Client: Which surface of the target does this binder cover?

Consultant: A patch of helices, strands and loops, rich in basic and aromatic side chains, on a DNA-binding PadR family transcriptional regulator from Bacillota. All structures and outcomes here are computed predictions, with nothing measured in a lab.

Client: The target sequence is: MKKGNDDVLNGITQEMRRGTITLAVLSQLQEPQYGYSLIVLMNEKGFEIEANTLYPLLRRLEKQGVLESSWDTDGTKPRKYYKLSEFGLDAYSRLTAAWKNLNSSINILIDEEGDND

The starting minibinder, 66 residues long, is: SEDEKALAVWKFLKEVAKEDPRLALEIAKEMLKSAKDGEMIDYLYNFADEVLDIIEEMEEEEEEEQ

Structure prediction before any mutation:
Amino acid sequence: MKKGNDDVLNGITQEMRRGTITLAVLSQLQEPQYGYSLIVLMNEKGFEIEANTLYPLLRRLEKQGVLESSWDTDGTKPRKYYKLSEFGLDAYSRLTAAWKNLNSSINILIDEEGDND
Amino acid sequence: SEDEKALAVWKFLKEVAKEDPRLALEIAKEMLKSAKDGEMIDYLYNFADEVLDIIEEMEEEEEEEQ
């Protein structure tokens, strides 16, 4: 079995995803969402994420003031929703701009590698 | 239904947490190891979050008393 090669490629791919996971999560929290709906939304858009990664991240972002949460109680089915706080909206905007600049720089590097003149 | 089971588990864990929040957290963590239903997973993590806040508050009070 060629486990080592597939593991290496998977590991490199996960490093790329790990660097973008916070931005991806913030992008889905401009409107209130609950944790499991985020997993479904992100997986449907091709950004695979597991509950054991997402829920600790949500807790951490709330503690940092980037997210705020509220309980929707309908009397029989309480549900916790998250959304960007005011600070979180500003952070998301700055992070998006920084990502776009980084992405442009990386694309220049990739294109220079393959192009010849 | 899976929603009814998840709510029943959540209510049970809330009662355990009144007596022993660290035990309630351990039970929730064990249930998460095998949970596959999205509603159950959501309830268990939200419960764990609430209990962690309780435990952290207890630990802060203990530190102030030292």

How do they meet?

Consultant: The binder's third helix runs from target Tyr34 and Tyr55 to Arg59 and Lys63, while its first helix meets the target loop around Lys77. Substitutions are always in the binder, and each variant is made from and compared with the working design, the best so far.

Client: Are Glu39 to Gln, Asn46 to Gln, Asp49 to Glu and Glu56 to Pro beneficial?

Consultant: No, they are predicted to be very detrimental. Positions 39, 49 and 56 lose their salt bridges, and proline probably strains the helix. Gln46's new hydrogen bond to target Tyr82 apparently cannot compensate.

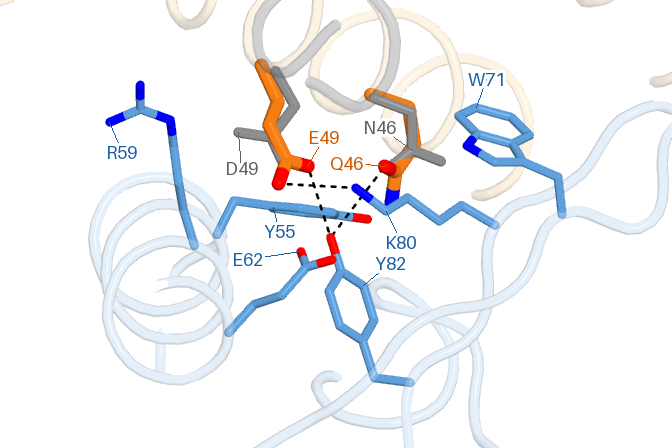
Asp49 to Glu and Asn46 to Gln, with old side chains gray, new ones orange, and target residues including Arg59 and Tyr82 blue. In every panel, a dashed line is a polar contact in that particular model; the text follows the consensus of the predictions, so the two can differ.

Client: Which way do Asp3 to Glu, Glu39 to Asp, Tyr45 to His and Glu56 to Lys push binding?

Consultant: Sharply downward in the prediction, leaving no reliable placement. Glu56 pairs with target Arg59 and Lys63, which would plausibly repel lysine.

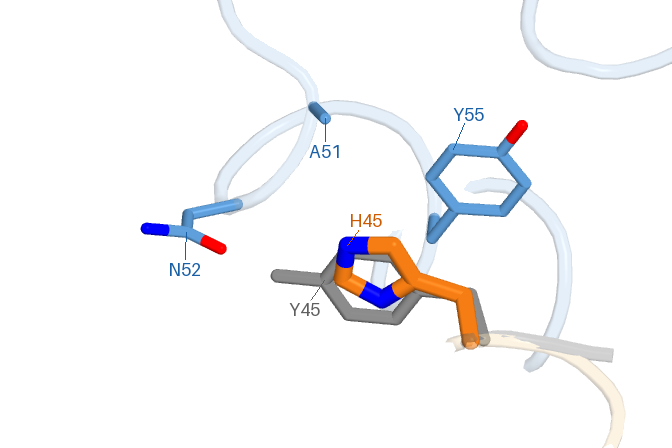
Tyr45 to His, with target Ala51 and Tyr55.

Client: What follows from Tyr45 to Phe, Asn46 to Arg, Asp53 to Glu and Glu56 to Met?

Consultant: Predicted binding becomes much weaker, and the pose uncertain. Methionine cannot keep Glu56's salt bridges, and Arg46 may bring positive charge against target Lys80.

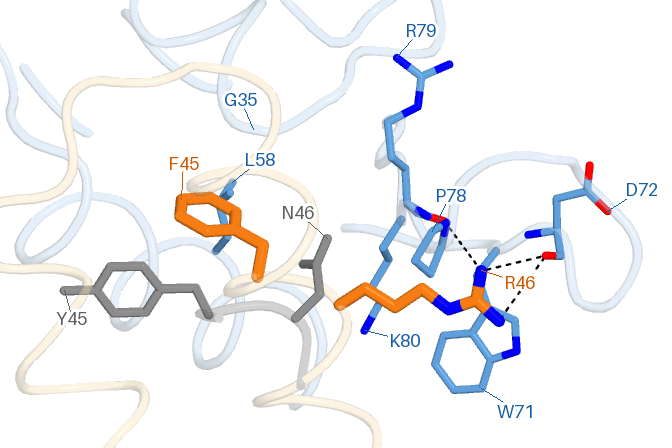
Tyr45 to Phe and Asn46 to Arg, with target Trp71 and Lys80.

Client: What do you expect from Gly38 to Arg, Glu39 to Arg, Asp49 to Arg and Leu52 to Ile?

Consultant: Severely impaired binding is expected, without a dependable pose. Arginines replace acids paired with target Arg79, Arg59 and Lys80, probably turning attraction into repulsion.

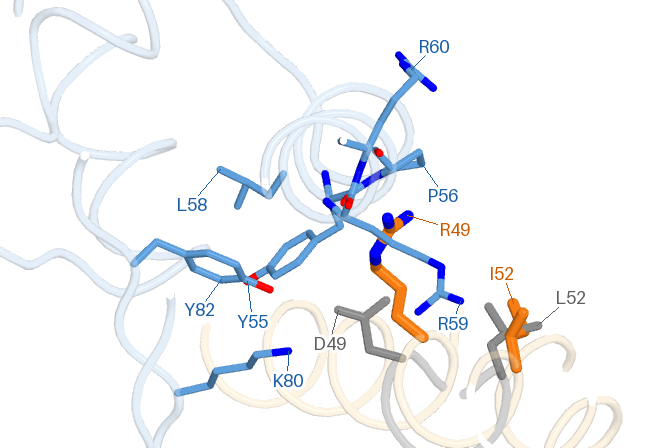
Asp49 to Arg and Leu52 to Ile, overlaid on the earlier pose near target Arg59.

Client: After Glu39 to Tyr, Leu52 to Gly and Asp53 to Phe, how does the binder compare?

Consultant: It is predicted to bind far worse, with its position unresolved. Salt-bridging acids disappear, along with the leucine resting against target Arg59, and glycine may loosen the helix.

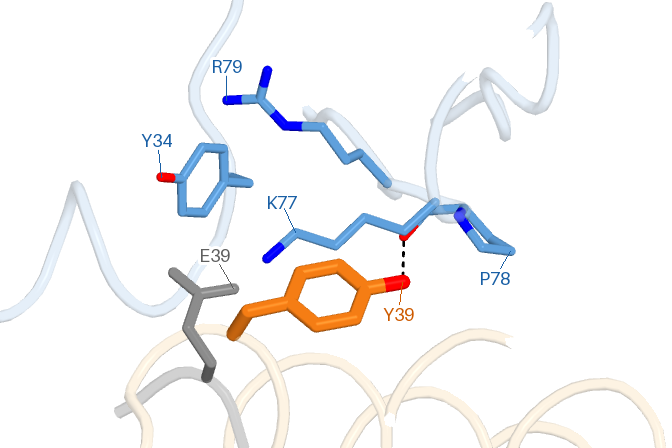
Glu39 to Tyr, with target Tyr34 and Arg79.

Client: How would you categorise Leu7 to Glu, Gly38 to Leu and Asn46 to Val?

Consultant: Affinity-reducing, as modelled. Val46 still meets target Trp71 and Lys80, but Glu7 only grazes target Thr76, and binder Tyr43 leaves target Pro78. A looser hold on that loop may be responsible.

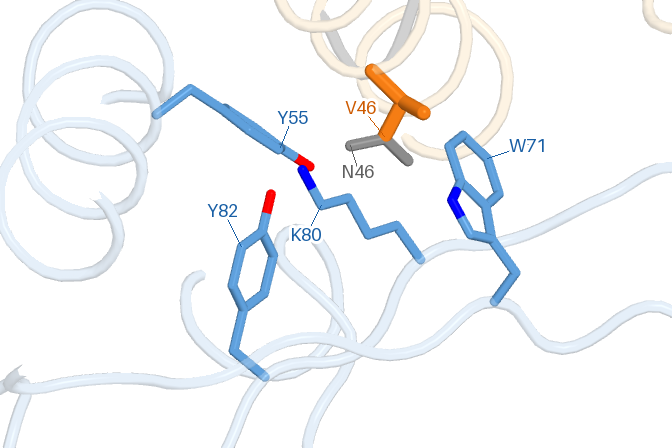
Asn46 to Val, with target Trp71 and Lys80.

Client: Do Asp3 to Gly, Glu39 to Asp and Tyr45 to Pro help?

Consultant: No, they are predicted to hurt badly, and no clear arrangement emerges. Gly3 cannot form a salt bridge with target Lys77, and Pro45 probably disrupts the main binding helix.

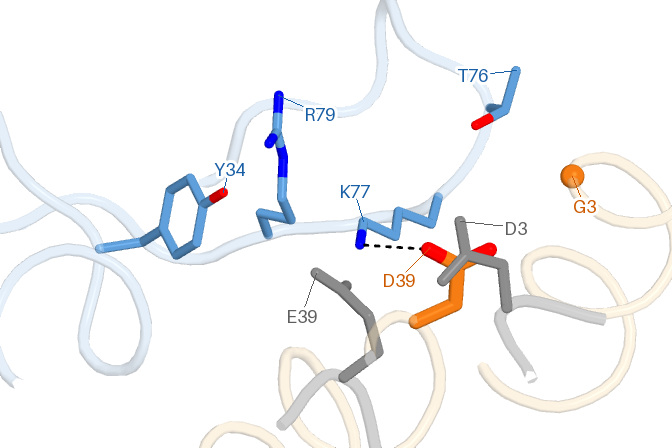
Glu39 to Asp and Asp3 to Gly, with target Lys77 and Arg79.

Client: Where do Leu7 to Phe, Asp42 to Ile, Tyr45 to Glu and Asp53 to Glu send binding?

Consultant: Steeply downward, as computed, with no trustworthy pose. Isoleucine's side chain cannot reproduce Asp42's hydrogen bonds to target Tyr55 and the Tyr36 backbone, and Glu45 lacks a ring to set against Tyr55.

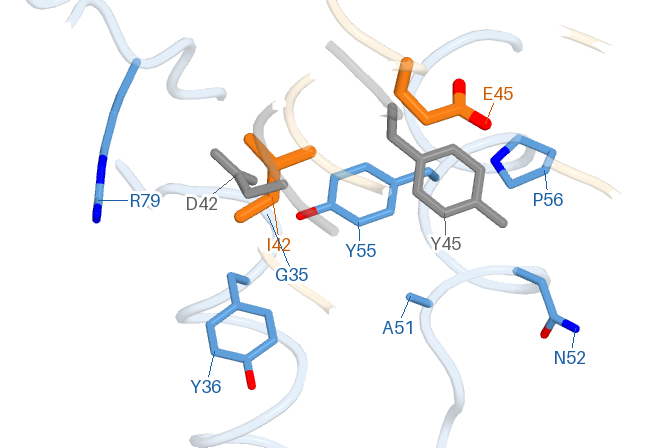
Asp42 to Ile and Tyr45 to Glu, with target Tyr36 and Tyr55.

Client: What consequence do Ala6 to Ile, Asp42 to Asn, Tyr43 to Phe and Ala48 to Ile have?

Consultant: Essentially none for predicted binding, so the working design stays. Ile6 reaches target Lys77, Phe43 keeps contact with target Pro78, and Asn42 preserves the hydrogen bonds, suggesting these matter more than charge there.

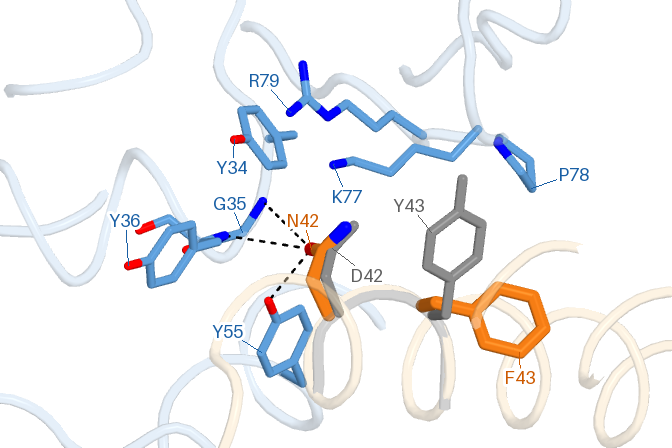
Asp42 to Asn and Tyr43 to Phe, with target Tyr36, Tyr55 and Pro78.

Client: What is the outlook for Asp42 to Val, Tyr45 to Phe and Leu52 to Trp?

Consultant: Greatly impaired binding is predicted, with uncertain placement. Losing position 42's hydrogen bonds may contribute, as may tryptophan's bulk beside target Arg59.

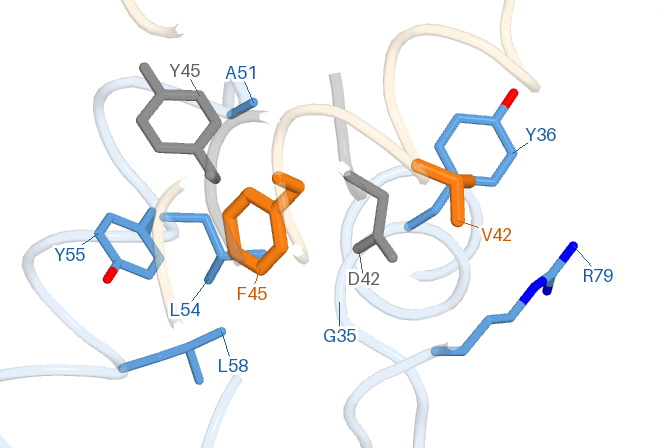
Tyr45 to Phe and Asp42 to Val, with target Tyr36 and Tyr55.

Client: How does a variant with Leu7 to Lys, Gly38 to Ser, Glu39 to Lys and Asn46 to Asp compare?

Consultant: It binds far worse in the prediction, and its contacts cannot be trusted. Lys39 would face target Arg79 with like charge, one plausible cause.

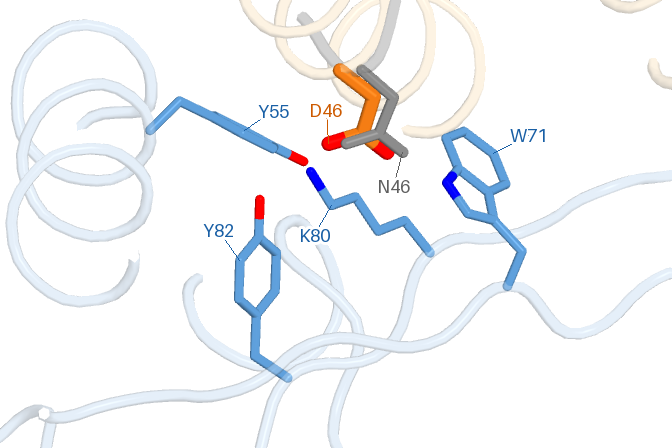
Asn46 to Asp, overlaid on the earlier pose near target Trp71 and Lys80.

Client: Which category fits Asp3 to Glu, Ile41 to Phe and Tyr43 to Gln?

Consultant: Strongly affinity-reducing, by prediction. Phe41 settles against target Ala51 and Tyr55, but position 3 loses its salt bridge to target Lys77, and binder Trp10 and Gln43 both leave target Pro78. That loop again appears important.

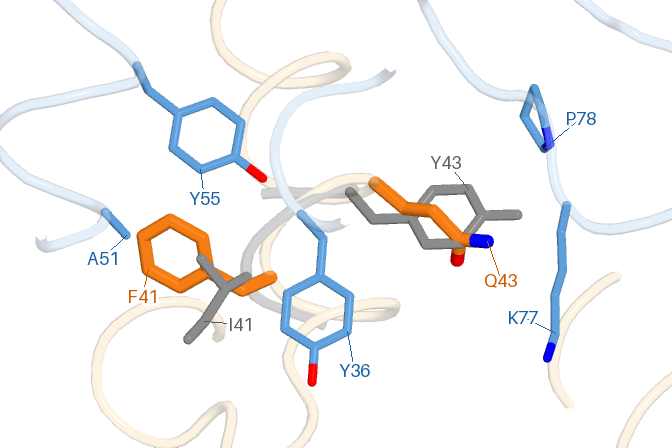
Ile41 to Phe and Tyr43 to Gln, with target Tyr55, Lys77 and Pro78.

Client: Are Arg22 to Tyr, Ala48 to Lys and Asp49 to Ser beneficial?

Consultant: No, they are predicted to be inconsequential and are not kept. Ser49 trades salt bridges for a hydrogen bond to target Arg59, while the other two make no lasting target contact.

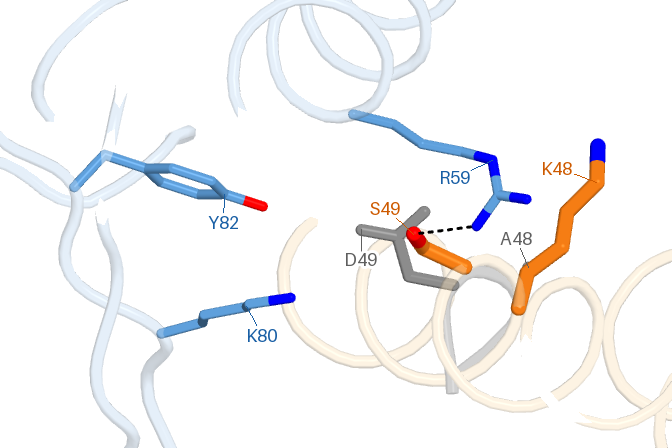
Asp49 to Ser and Ala48 to Lys, with target Arg59 and Lys80.

Client: Which way do Leu7 to Ala, Tyr45 to Trp, Asp53 to Glu and Glu56 to Tyr move binding?

Consultant: Far downward, as modelled, with no settled pose. Tyr56 forfeits salt bridges, and Trp45 may fit poorly against target Ala51 and Tyr55.

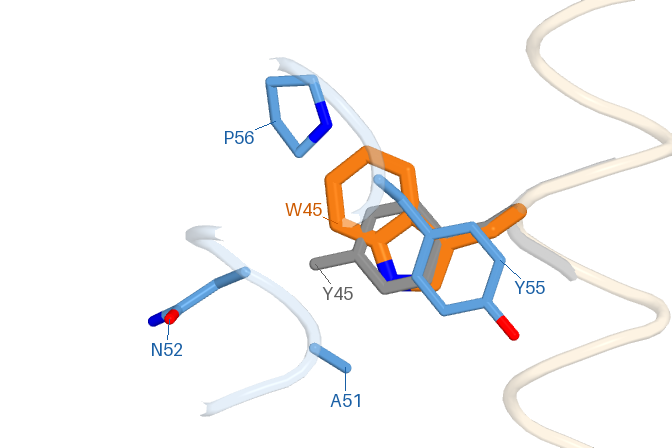
Tyr45 to Trp, with target Ala51 and Tyr55.

Client: What results from Ala6 to Ile, Asp49 to Ser and Val51 to Ala?

Consultant: Predicted binding becomes stronger, making this the working design. Ile6 leans on target Lys77, and Ser49 hydrogen-bonds to target Arg59 while removing a negative charge near target Glu62. Ala51 has no steady target contact. Ile6 and Ser49 each also occur in a neutral variant, so no single substitution earns the credit.

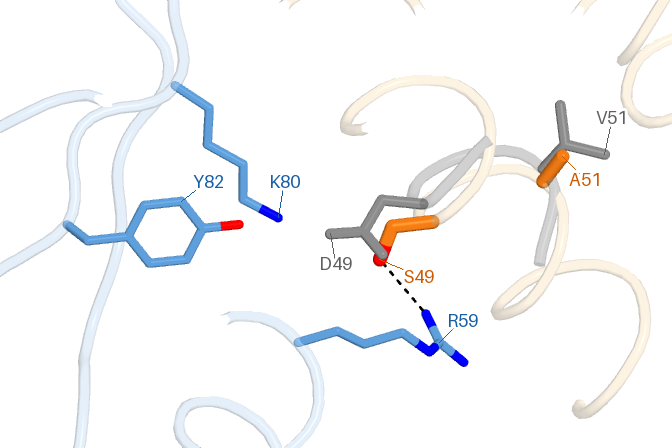
Asp49 to Ser and Val51 to Ala, with target Arg59 and Lys80.

Client: What should I expect from Ile6 to Ala, Ala28 to Val and Ser49 to Asp?

Consultant: Binding is predicted to be heavily impaired. Position 6 lets go of target Lys77, although Asp49 regains a salt bridge to target Arg59. This supports Ile6 and Ser49 together, but Val28, away from the interface, could also disturb the fold.

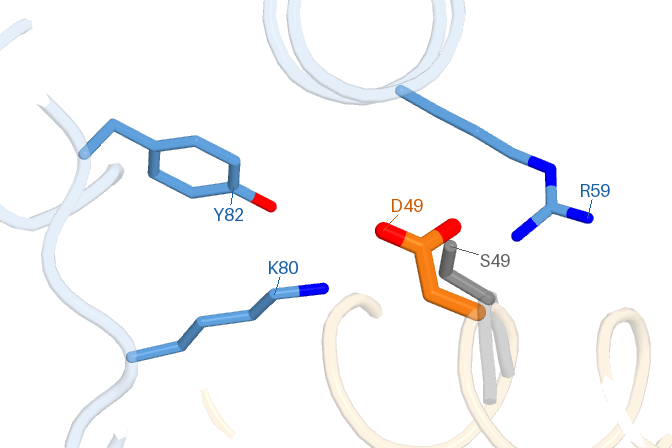
Ser49 to Asp, with target Arg59 and Lys80.

Client: Following Tyr43 to Met, Asn46 to Ser, Ala48 to Met and Glu60 to Lys, how does the binder fare?

Consultant: It is predicted to bind better and becomes the working design. Ser46 stays against target Trp71 and Lys80, Met43 only brushes target Pro78, and the others make no steady target contact. These contacts do not explain the gain.

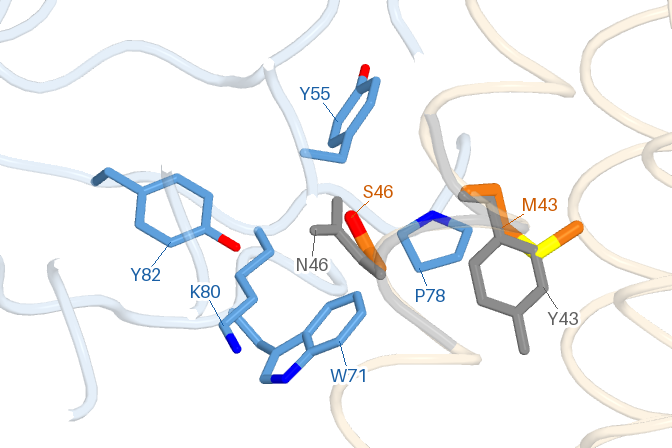
Asn46 to Ser and Tyr43 to Met, with target Trp71, Pro78 and Lys80.

Client: How do you classify Trp10 to Leu, Gly38 to Met, Ser49 to Glu and Glu56 to Asn?

Consultant: Strongly affinity-reducing, as computed. Glu49 gains a salt bridge to target Arg59, but Asn56 loses those to target Arg59 and Lys63, and Leu10 no longer reaches target Pro78.

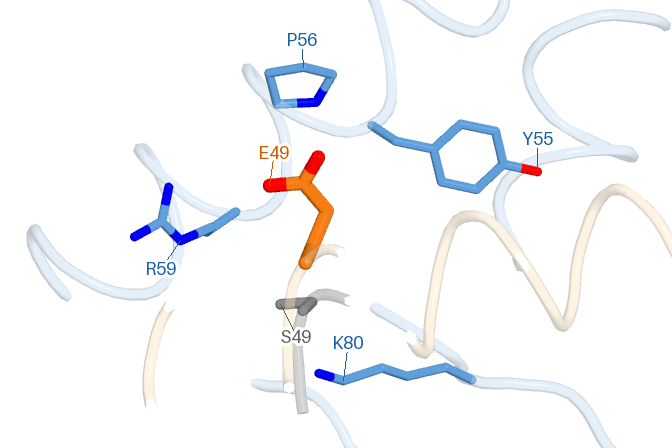
Ser49 to Glu, with target Tyr55, Pro56 and Arg59.

Client: Do Glu2 to Leu, Leu25 to Tyr and Glu26 to Arg help?

Consultant: No, predicted binding is about the same, so they are not kept. None of these positions steadily touches the target, before or after.

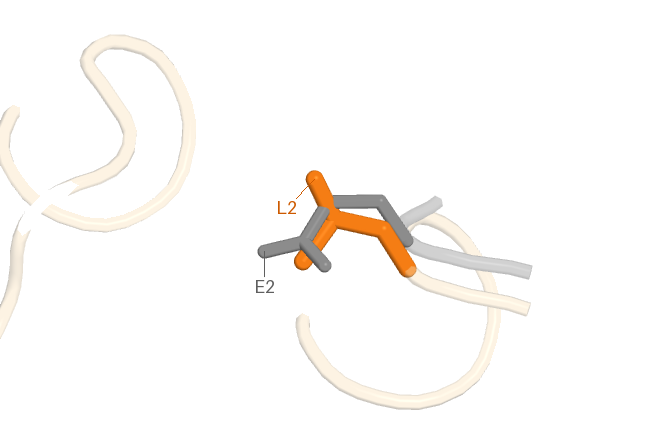
Glu2 to Leu, with no target residue close enough to draw.

Client: Which design is best overall?

Consultant: The one carrying Ile6, Met43, Ser46, Met48, Ser49, Ala51 and Lys60. It is predicted to bind far better than the start, with a confidently modelled interface.

Its sequence is: SEDEKILAVWKFLKEVAKEDPRLALEIAKEMLKSAKDGEMIDMLYSFMSEALDIIEEMEKEEEEEQ

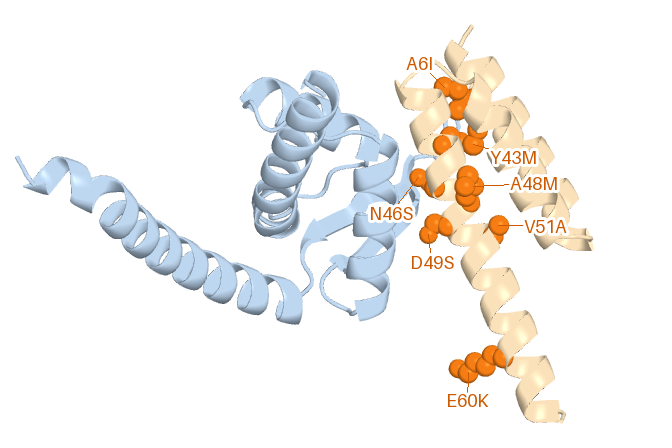
The final complex, target pale blue and binder pale orange, with side chains changed from the start as orange spheres.

Client: What does this target want from a binder?

Consultant: The predictions favor acids facing its basic residues: binder Asp3 at target Lys77, Glu39 at target Arg79, and Asp53 and Glu56 at target Arg59 and Lys63. Position 42 suits a small hydrogen-bonding side chain, Asp or Asn, by target Tyr36 and Tyr55. Serine suits position 46, against target Trp71 and Lys80, and position 49, at target Arg59. Nonpolar contact comes from binder Ile6 and Trp10 around target Lys77 and Pro78, Tyr45 against target Ala51 and Tyr55, and Leu52 along target Arg59.

They disfavor positive charges in place of those acids, nonpolar residues at 42, glutamate at 49, replacing Tyr45, and proline or glycine within the binding stretch of the third helix. Since every variant combines substitutions, each of these preferences remains an inference.